# Mutating an antibody against a Butyrivibrio HTH protein

The target was a helix-turn-helix (HTH) domain-containing protein from Butyrivibrio, possibly a single domain of it, and the binder was an antibody Fv.

Target sequence: MMIRSTDKAARLLCINEYLNTGKNINLQSLADDFGVSKRTIQRDMDEIKAFYANEIVREGKYRNVYFDKRTNSYRLD

Starting antibody: VH: EVKLLESGGGLVQPGGSLKLSCAASGFLFNQFTMNWVRQAPGKGLEWIGEINAESFLINYTPSLKDKFIISRDNAKNTLYLQMIKVRSEDTALYYCVRQDFVRHILDSWGQGTLVTVSA VL: QAVVTQESALTTSPGETVTLTCRSSTGAITDEHYPNWVQEKPDHLFTGLIGGTSNRAPGVPARFSGSLIGDKAALTITGAQTEDEAIYFCALLGDDYDVFGGGTKLTVL

Structure prediction before any mutation:
Amino acid sequence: MMIRSTDKAARLLCINEYLNTGKNINLQSLADDFGVSKRTIQRDMDEIKAFYANEIVREGKYRNVYFDKRTNSYRLD
Amino acid sequence: EVKLLESGGGLVQPGGSLKLSCAASGFLFNQFTMNWVRQAPGKGLEWIGEINAESFLINYTPSLKDKFIISRDNAKNTLYLQMIKVRSEDTALYYCVRQDFVRHILDSWGQGTLVTVSA
Amino acid sequence: QAVVTQESALTTSPGETVTLTCRSSTGAITDEHYPNWVQEKPDHLFTGLIGGTSNRAPGVPARFSGSLIGDKAALTITGAQTEDEAIYFCALLGDDYDVFGGGTKLTVL
Repeated sequence: MMIRSTDKAARLLCINEYLNTGKNINLQSLADDFGVSKRTIQRDMDEIKAFYANEIVREGKYRNVYFDKRTNSYRLD
Repeated sequence: EVKLLESGGGLVQPGGSLKLSCAASGFLFNQFTMNWVRQAPGKGLEWIGEINAESFLINYTPSLKDKFIISRDNAKNTLYLQMIKVRSEDTALYYCVRQDFVRHILDSWGQGTLVTVSA
Repeated sequence: QAVVTQESALTTSPGETVTLTCRSSTGAITDEHYPNWVQEKPDHLFTGLIGGTSNRAPGVPARFSGSLIGDKAALTITGAQTEDEAIYFCALLGDDYDVFGGGTKLTVL
């Protein structure tokens, strides 16, 4: 299932859904799935990271998007 | 205060190699994508490439891909640009640039290091 | 490759509102290009002002604002000041690589 590069909002929602369901996020796999470059997926991850950083300040919760070198993927803890 | 200080420029003969450095301070260097940009005499700005915080994603302007190697050493807060087989058109000021990932701004620039390619 | 085009020069006066524009050869500029505005002062002193269309860097005066106008990105200076005399570069952060415009020389008389 491919999402066009012009569908950034849908792409961010899908990536966030993957993170919340405990899936490991690999940049190349996401780039292939969405039909965009890894650079574009990296920028998406940066935006989601910033969203959760702002959630921590506002809500007092500690959920962080990080890169797990062991699994070579992004995770939400 | 964010500071970026480029070094390693100088006079180099065509076909030579040169490695530029950028010393970073005043921010958590290991959390930021870093960029190289150059400006030839009397010309505009040309993006060379970028390297993400973890060094696993490196991108270049396509026409420059085989001319440069970007790397970083996060323990030393240093960004590098290796120049390969330089030509006269590589004469330029070379700038180290930080990319703010929250706002997507090329926000902090060094003062540049001059590379002059001359026979 | 995309060509990014800007006005070569603009002149304004202190207190006036001036708008600089940025156009892409590949089509309309959108938020997915993350339009950036970078200020160059003498001698080669560069400062990023705005990115992601309208996000101001910390410490940038509120008189600088960014927007999309039709197919173009725009930098508006509301109440220009003499220290705003500079060269302003537009940059588009593309899917694969970034492209800078040629720069607009802003003169404040």

The site was mostly helical. It combined basic residues (K8, R11, K38, R39, R43, K49) with acidic ones (D44, D46, E47) and a hydrophobic patch formed by L27 and the strand residues F67 and Y74.

Antibody residues carry H: or L: for the heavy or light chain, and target residues have no prefix. Numbering is sequential along each chain. Every structure and outcome here was computed, not measured. Each variant was compared with the parent sequence, the best design up to that point.

## L:G94→P

L:G94, in CDR-L3, hydrogen-bonded through its backbone to R39 and R43. On a quick pass, proline seemed neutral for predicted binding, and the parent sequence stayed. Both bonds survived, although H:W47 lost its packing against R39. Contacts made by the main chain could apparently tolerate the ring.

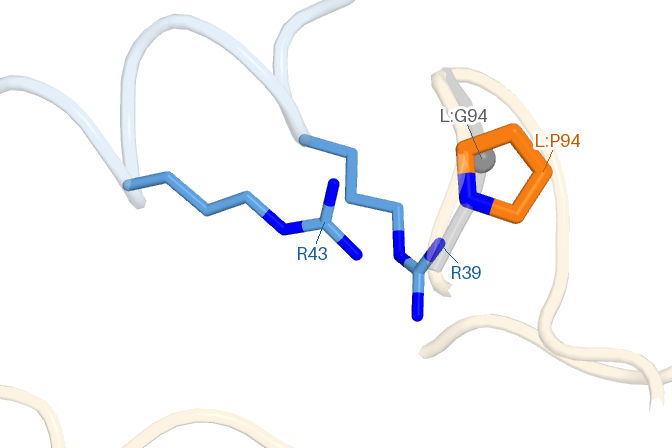
L:G94→P beside R39 and R43, with the old side chain gray, the new one orange and target residues blue. Each close-up shows one of several predicted models, with close polar atoms joined by dashes; the discussion ignores those that don't recur across predictions.

## H:F101→P

H:F101, in CDR-H3, rested against D46. For the proline variant, predicted affinity improved, and the mutation was carried forward. Proline still touched D46, while L:Y34 lost a hydrogen bond to E47. These contacts did not explain the gain, but a compact ring may have stiffened the loop or suited the charged surface better than a bulky aromatic.

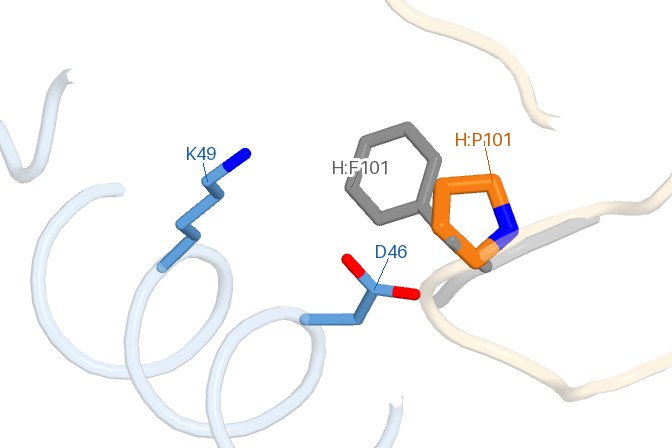
H:F101→P with target residues D46 and K49.

## H:Q31→L

H:Q31, in CDR-H1, had no consistent contact with the target. With leucine, the model expected binding to hold, and the mutation was not kept. Leucine found no lasting partner either, which probably explained why exchanging a polar side chain for a hydrophobic one mattered so little.

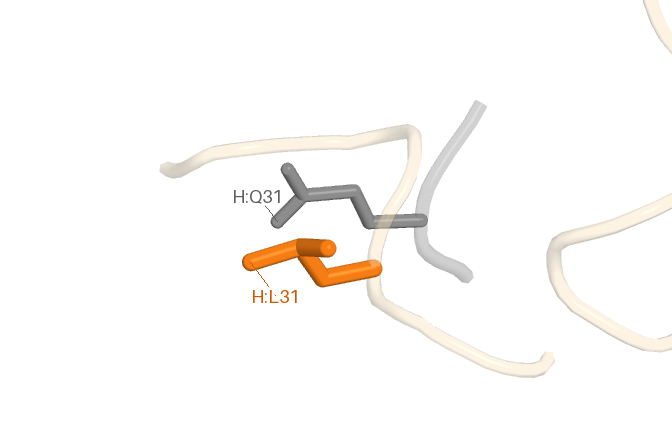
H:Q31→L, with no target residue near enough to draw.

## L:D98→A

L:D98, in CDR-L3, formed a salt bridge with R39. Alanine seemed to hurt predicted binding, so aspartate stayed. The methyl group only grazed R39. Nearby, L:L93 and L:Y97 gained backbone hydrogen bonds to that arginine, H:W47 lost contact with it, and L:D95 traded a hydrogen bond to S37 for packing. The new contacts apparently could not replace a polar side chain facing R39.

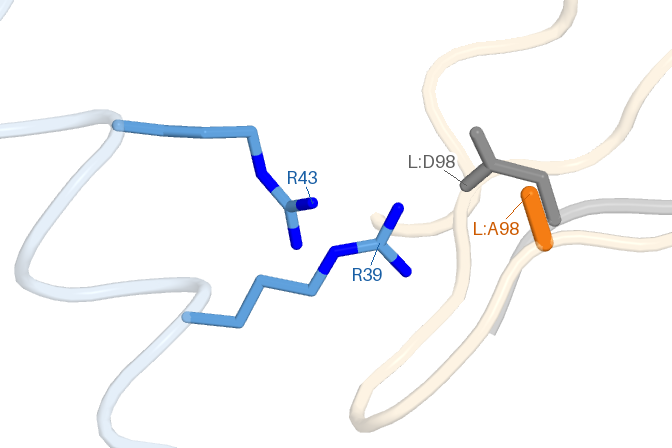
L:D98→A with target residues R39 and R43.

## L:G94→Y

L:G94 offered only its backbone to R39 and R43. For the tyrosine variant, computed affinity improved, and L:Y94 joined H:P101 in the parent sequence.

Tyrosine kept only the backbone bond to R39, but its neighbours changed: L:L93 now packed against both arginines, and L:D95 packed against S37 while losing its backbone bond there. H:W47 and H:E50 stopped packing against R39. The benefit may have come from a resettled loop, since the ring had no evident target contact of its own.

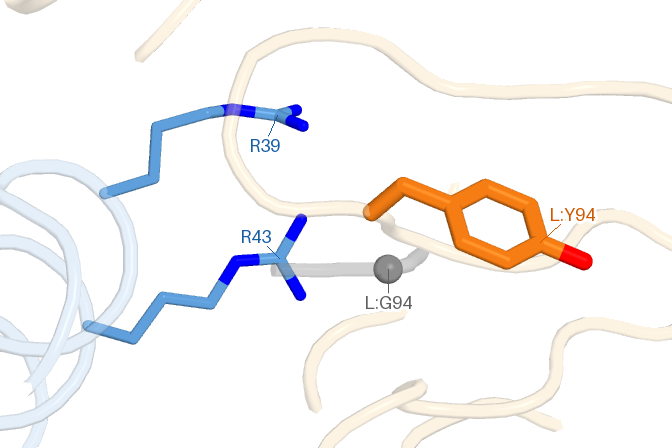
L:G94→Y with target residues R39 and R43.

## L:Y97→E

L:Y97, in CDR-L3, made a backbone hydrogen bond to R39. With glutamate, binding was expected to hold, and the parent sequence was unchanged. The bond persisted, and H:H104 gained a hydrogen bond to R43. The new carboxylate formed no salt bridge, suggesting that this position served mainly through its backbone.

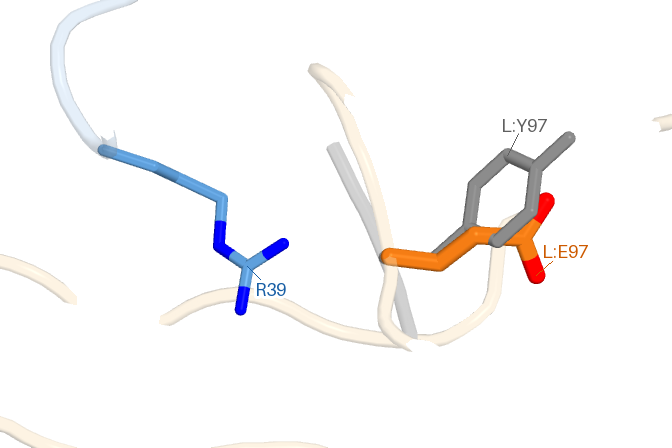
L:Y97→E with target residue R39.

## H:Q99→K

H:Q99, in CDR-H3, lightly brushed R43. In the prediction, lysine seemed to weaken binding, and it was dropped. Its positive charge sat close to R39 and R43, and L:L93 lost its packing against R39. Repulsion was the likely cause: even a position with little direct contact can lie within reach of the target's charges.

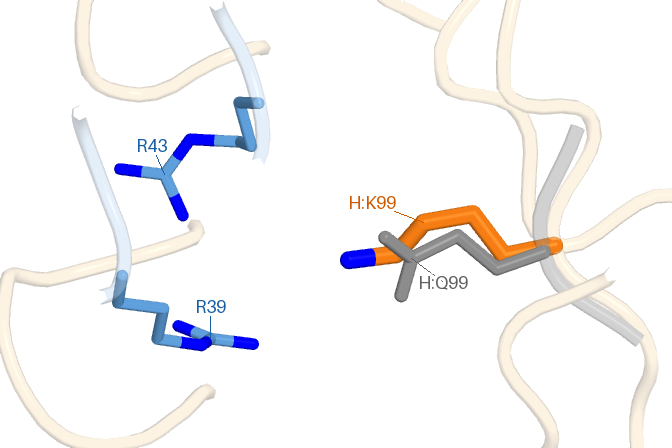
H:Q99→K with target residues R39 and R43.

## L:Y34→K

L:Y34, in CDR-L1, hydrogen-bonded to K8 and lay against R43. For the lysine variant, modelled affinity declined, so tyrosine stayed. Lysine lost both contacts and brought a like charge near K8. The L:E32 salt bridge to R11 also disappeared, as did some heavy-chain packing against R39 and R43. New contacts elsewhere, including hydrogen bonds to D46 and K8, apparently could not offset the repulsion and the missing ring.

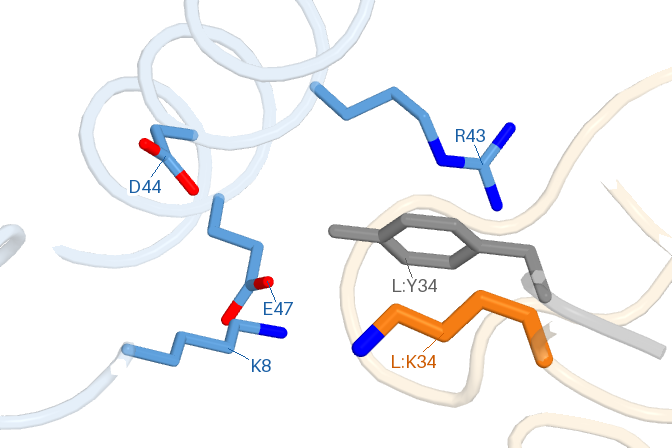
L:Y34→K with target residues K8, R43, D44 and E47.

## H:P101→F

H:P101 sat against D46, and this mutation restored the starting residue. The model expected binding to fall sharply, and proline was retained. Phenylalanine touched both D46 and K49, and H:L57 gained contact with R39, but H:E54 lost its packing against Y74.

Both directions of the swap thus favored proline, perhaps through loop shape. The loss exceeded the earlier gain, possibly because the parent sequence now contained L:Y94.

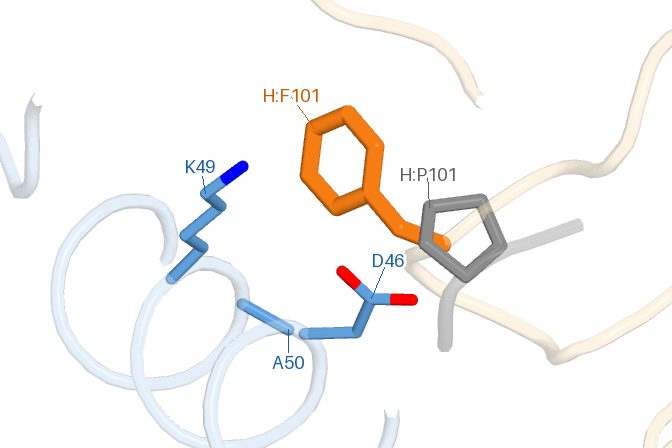
H:P101→F with target residues D46, K49 and A50.

## H:E54→Y

H:E54, in CDR-H2, formed a salt bridge with K49, packed against F67 and Y74, and hydrogen-bonded to Y74. Tyrosine seemed to hurt predicted binding badly and was not kept. It retained only the F67 contact, while H:W47 returned to R39. The likely problem was that tyrosine gave up K49 and Y74 without finding any replacement partner.

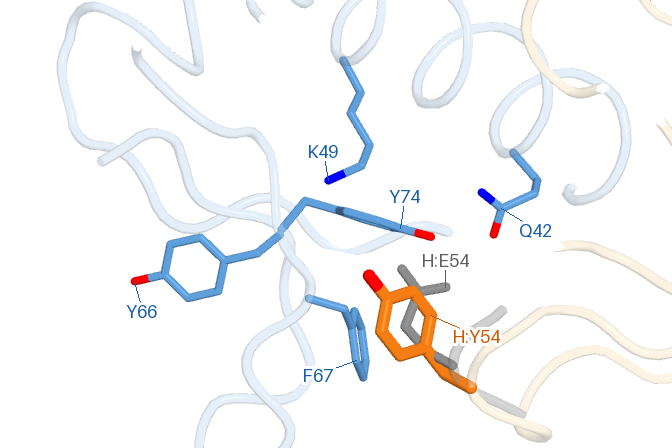
H:E54→Y with target residues Q42, K49, Y66, F67 and Y74.

## L:D95→E

L:D95, in CDR-L3, packed against S37 in a target loop. For the glutamate variant, predicted affinity held steady, and aspartate remained. Glutamate made the same contact, suggesting room for a longer acidic side chain but no reward for the extra reach.

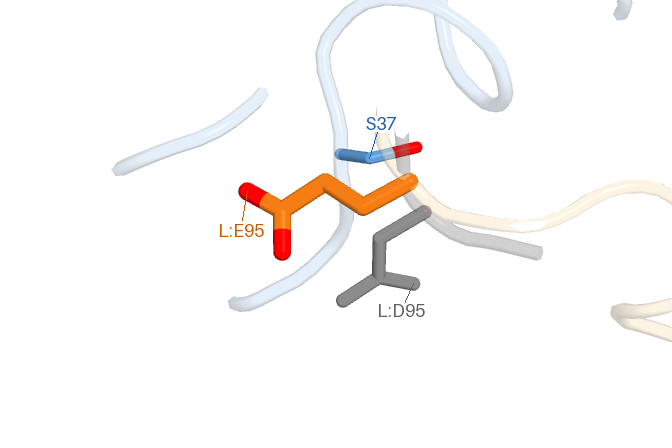
L:D95→E with target residue S37.

## L:L93→W

L:L93, in CDR-L3, lay against both R39 and R43. With tryptophan, the model expected binding to fall, so leucine stayed. The indole touched only R43, and H:H104 lost its packing there, although L:D95 regained a backbone bond to S37. The larger ring probably crowded a space that leucine fitted well.

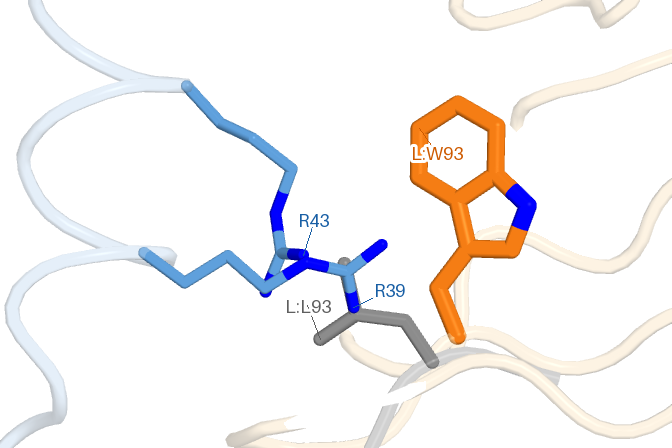
L:L93→W with target residues R39 and R43.

## L:D98→T

L:D98 still held its salt bridge to R39. Threonine seemed binding-neutral in the prediction and was not adopted. It hydrogen-bonded to R39, which alanine's side chain could not do. Although the two variants had different parent sequences, together they suggested that a polar partner for R39 mattered more here than a full negative charge.

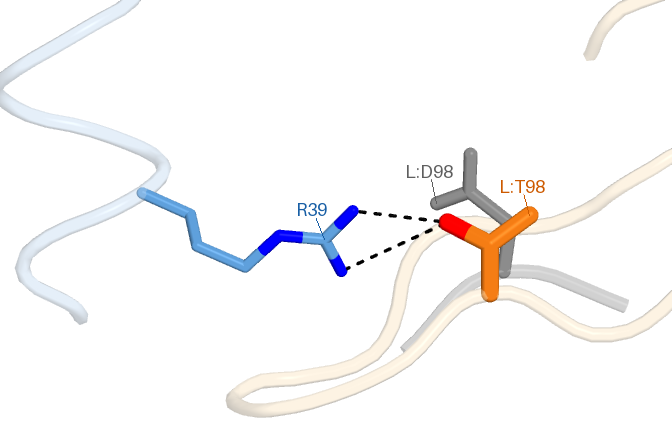
L:D98→T with target residue R39.

## L:E32→I

L:E32, in CDR-L1, formed a salt bridge with R11. For the isoleucine variant, computed affinity improved, and the mutation entered the parent sequence. Isoleucine gave up the bridge and packed against T40. Exposed salt bridges often contribute little because water already solvates both charges well, so a nonpolar contact with threonine may have been worth more.

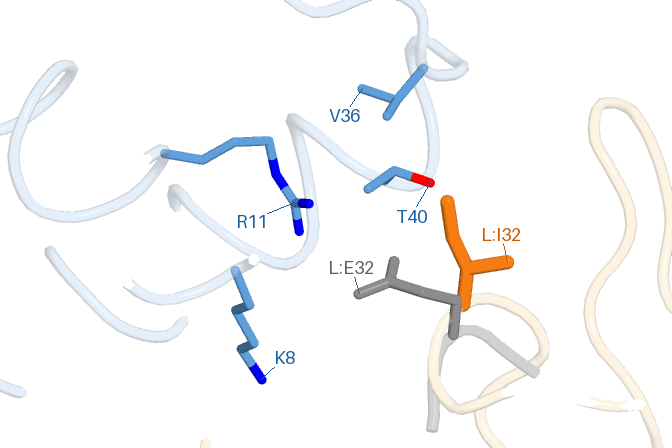
L:E32→I with target residues K8, R11, V36 and T40.

## H:E54→F

H:E54 still paired with K49, touched F67 and Y74, and hydrogen-bonded to Y74. With phenylalanine, the model expected binding to hold, and glutamate stayed.

The ring packed against K49, V65, F67 and Y74, and the interface shifted. H:N52 left Q42 for a hydrogen bond to D46, H:E50 gained a salt bridge to R43, H:W47 met R39, and H:F56 lost L27. Broader packing plausibly compensated for the lost polar bonds. Tyrosine's hydroxyl may have prevented the same fit, though that variant had a different parent sequence.

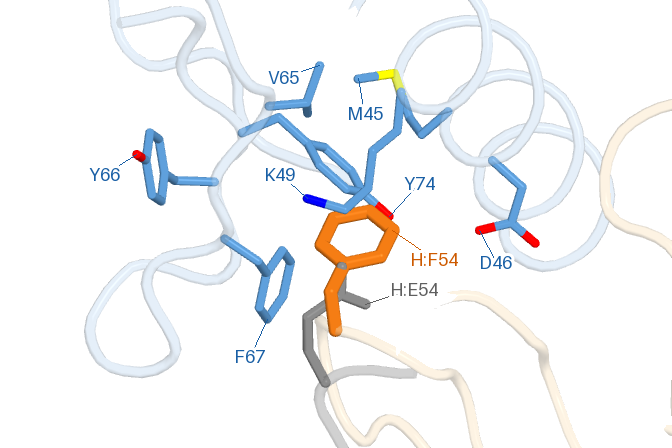
H:E54→F, with the old binder laid onto the new pose, among target residues including K49, V65, F67 and Y74.

## The resulting design

The best design combined H:F101→P + L:G94→Y + L:E32→I and was predicted to bind far better than the starting antibody. Its interface was modelled with confidence.

Final antibody: VH: EVKLLESGGGLVQPGGSLKLSCAASGFLFNQFTMNWVRQAPGKGLEWIGEINAESFLINYTPSLKDKFIISRDNAKNTLYLQMIKVRSEDTALYYCVRQDPVRHILDSWGQGTLVTVSA VL: QAVVTQESALTTSPGETVTLTCRSSTGAITDIHYPNWVQEKPDHLFTGLIGGTSNRAPGVPARFSGSLIGDKAALTITGAQTEDEAIYFCALLYDDYDVFGGGTKLTVL

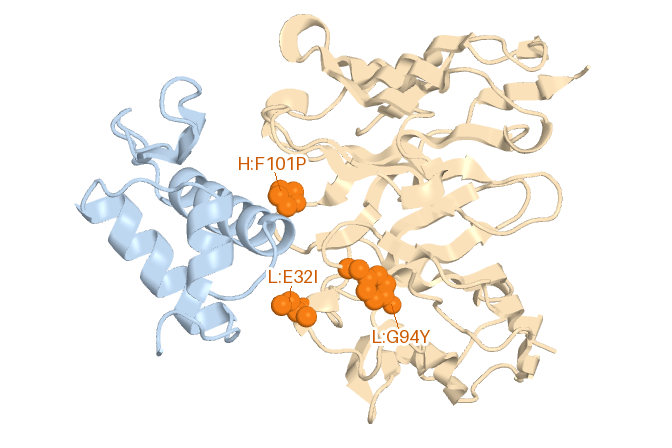
The whole final complex, with the target pale blue, the binder pale orange and the side chains changed from the start as orange spheres.

## What this target wanted from a binder

The predictions favored acidic, polar and closely fitting groups around R39 and R43. R39 formed salt bridges with H:E50 and L:D98, where threonine also served, and hydrogen bonds with the backbones of L:Y94 and L:Y97. R43 met the neutral amide of H:Q99 and the rings of L:Y34 and H:H104, the latter also bonding to E47. Medium-sized L:L93 spanned both arginines, apparently helped by tyrosine next door.

At the hydrophobic patch, aromatic H:F56 covered L27, F67 and Y74, while H:N52 and H:L57 held Q42 nearby, although none of these antibody residues was varied. H:54 did best with a side chain that engaged K49, F67 and Y74 together, as glutamate or phenylalanine did. Elsewhere, the predictions preferred compact nonpolar residues: proline at H:101 against D46 and isoleucine at L:32 against T40.

The predictions favored avoiding lysine at H:99 or L:34, near the target's own positive charges, along with phenylalanine at H:101, tryptophan at L:93, tyrosine at H:54 and alanine at L:98.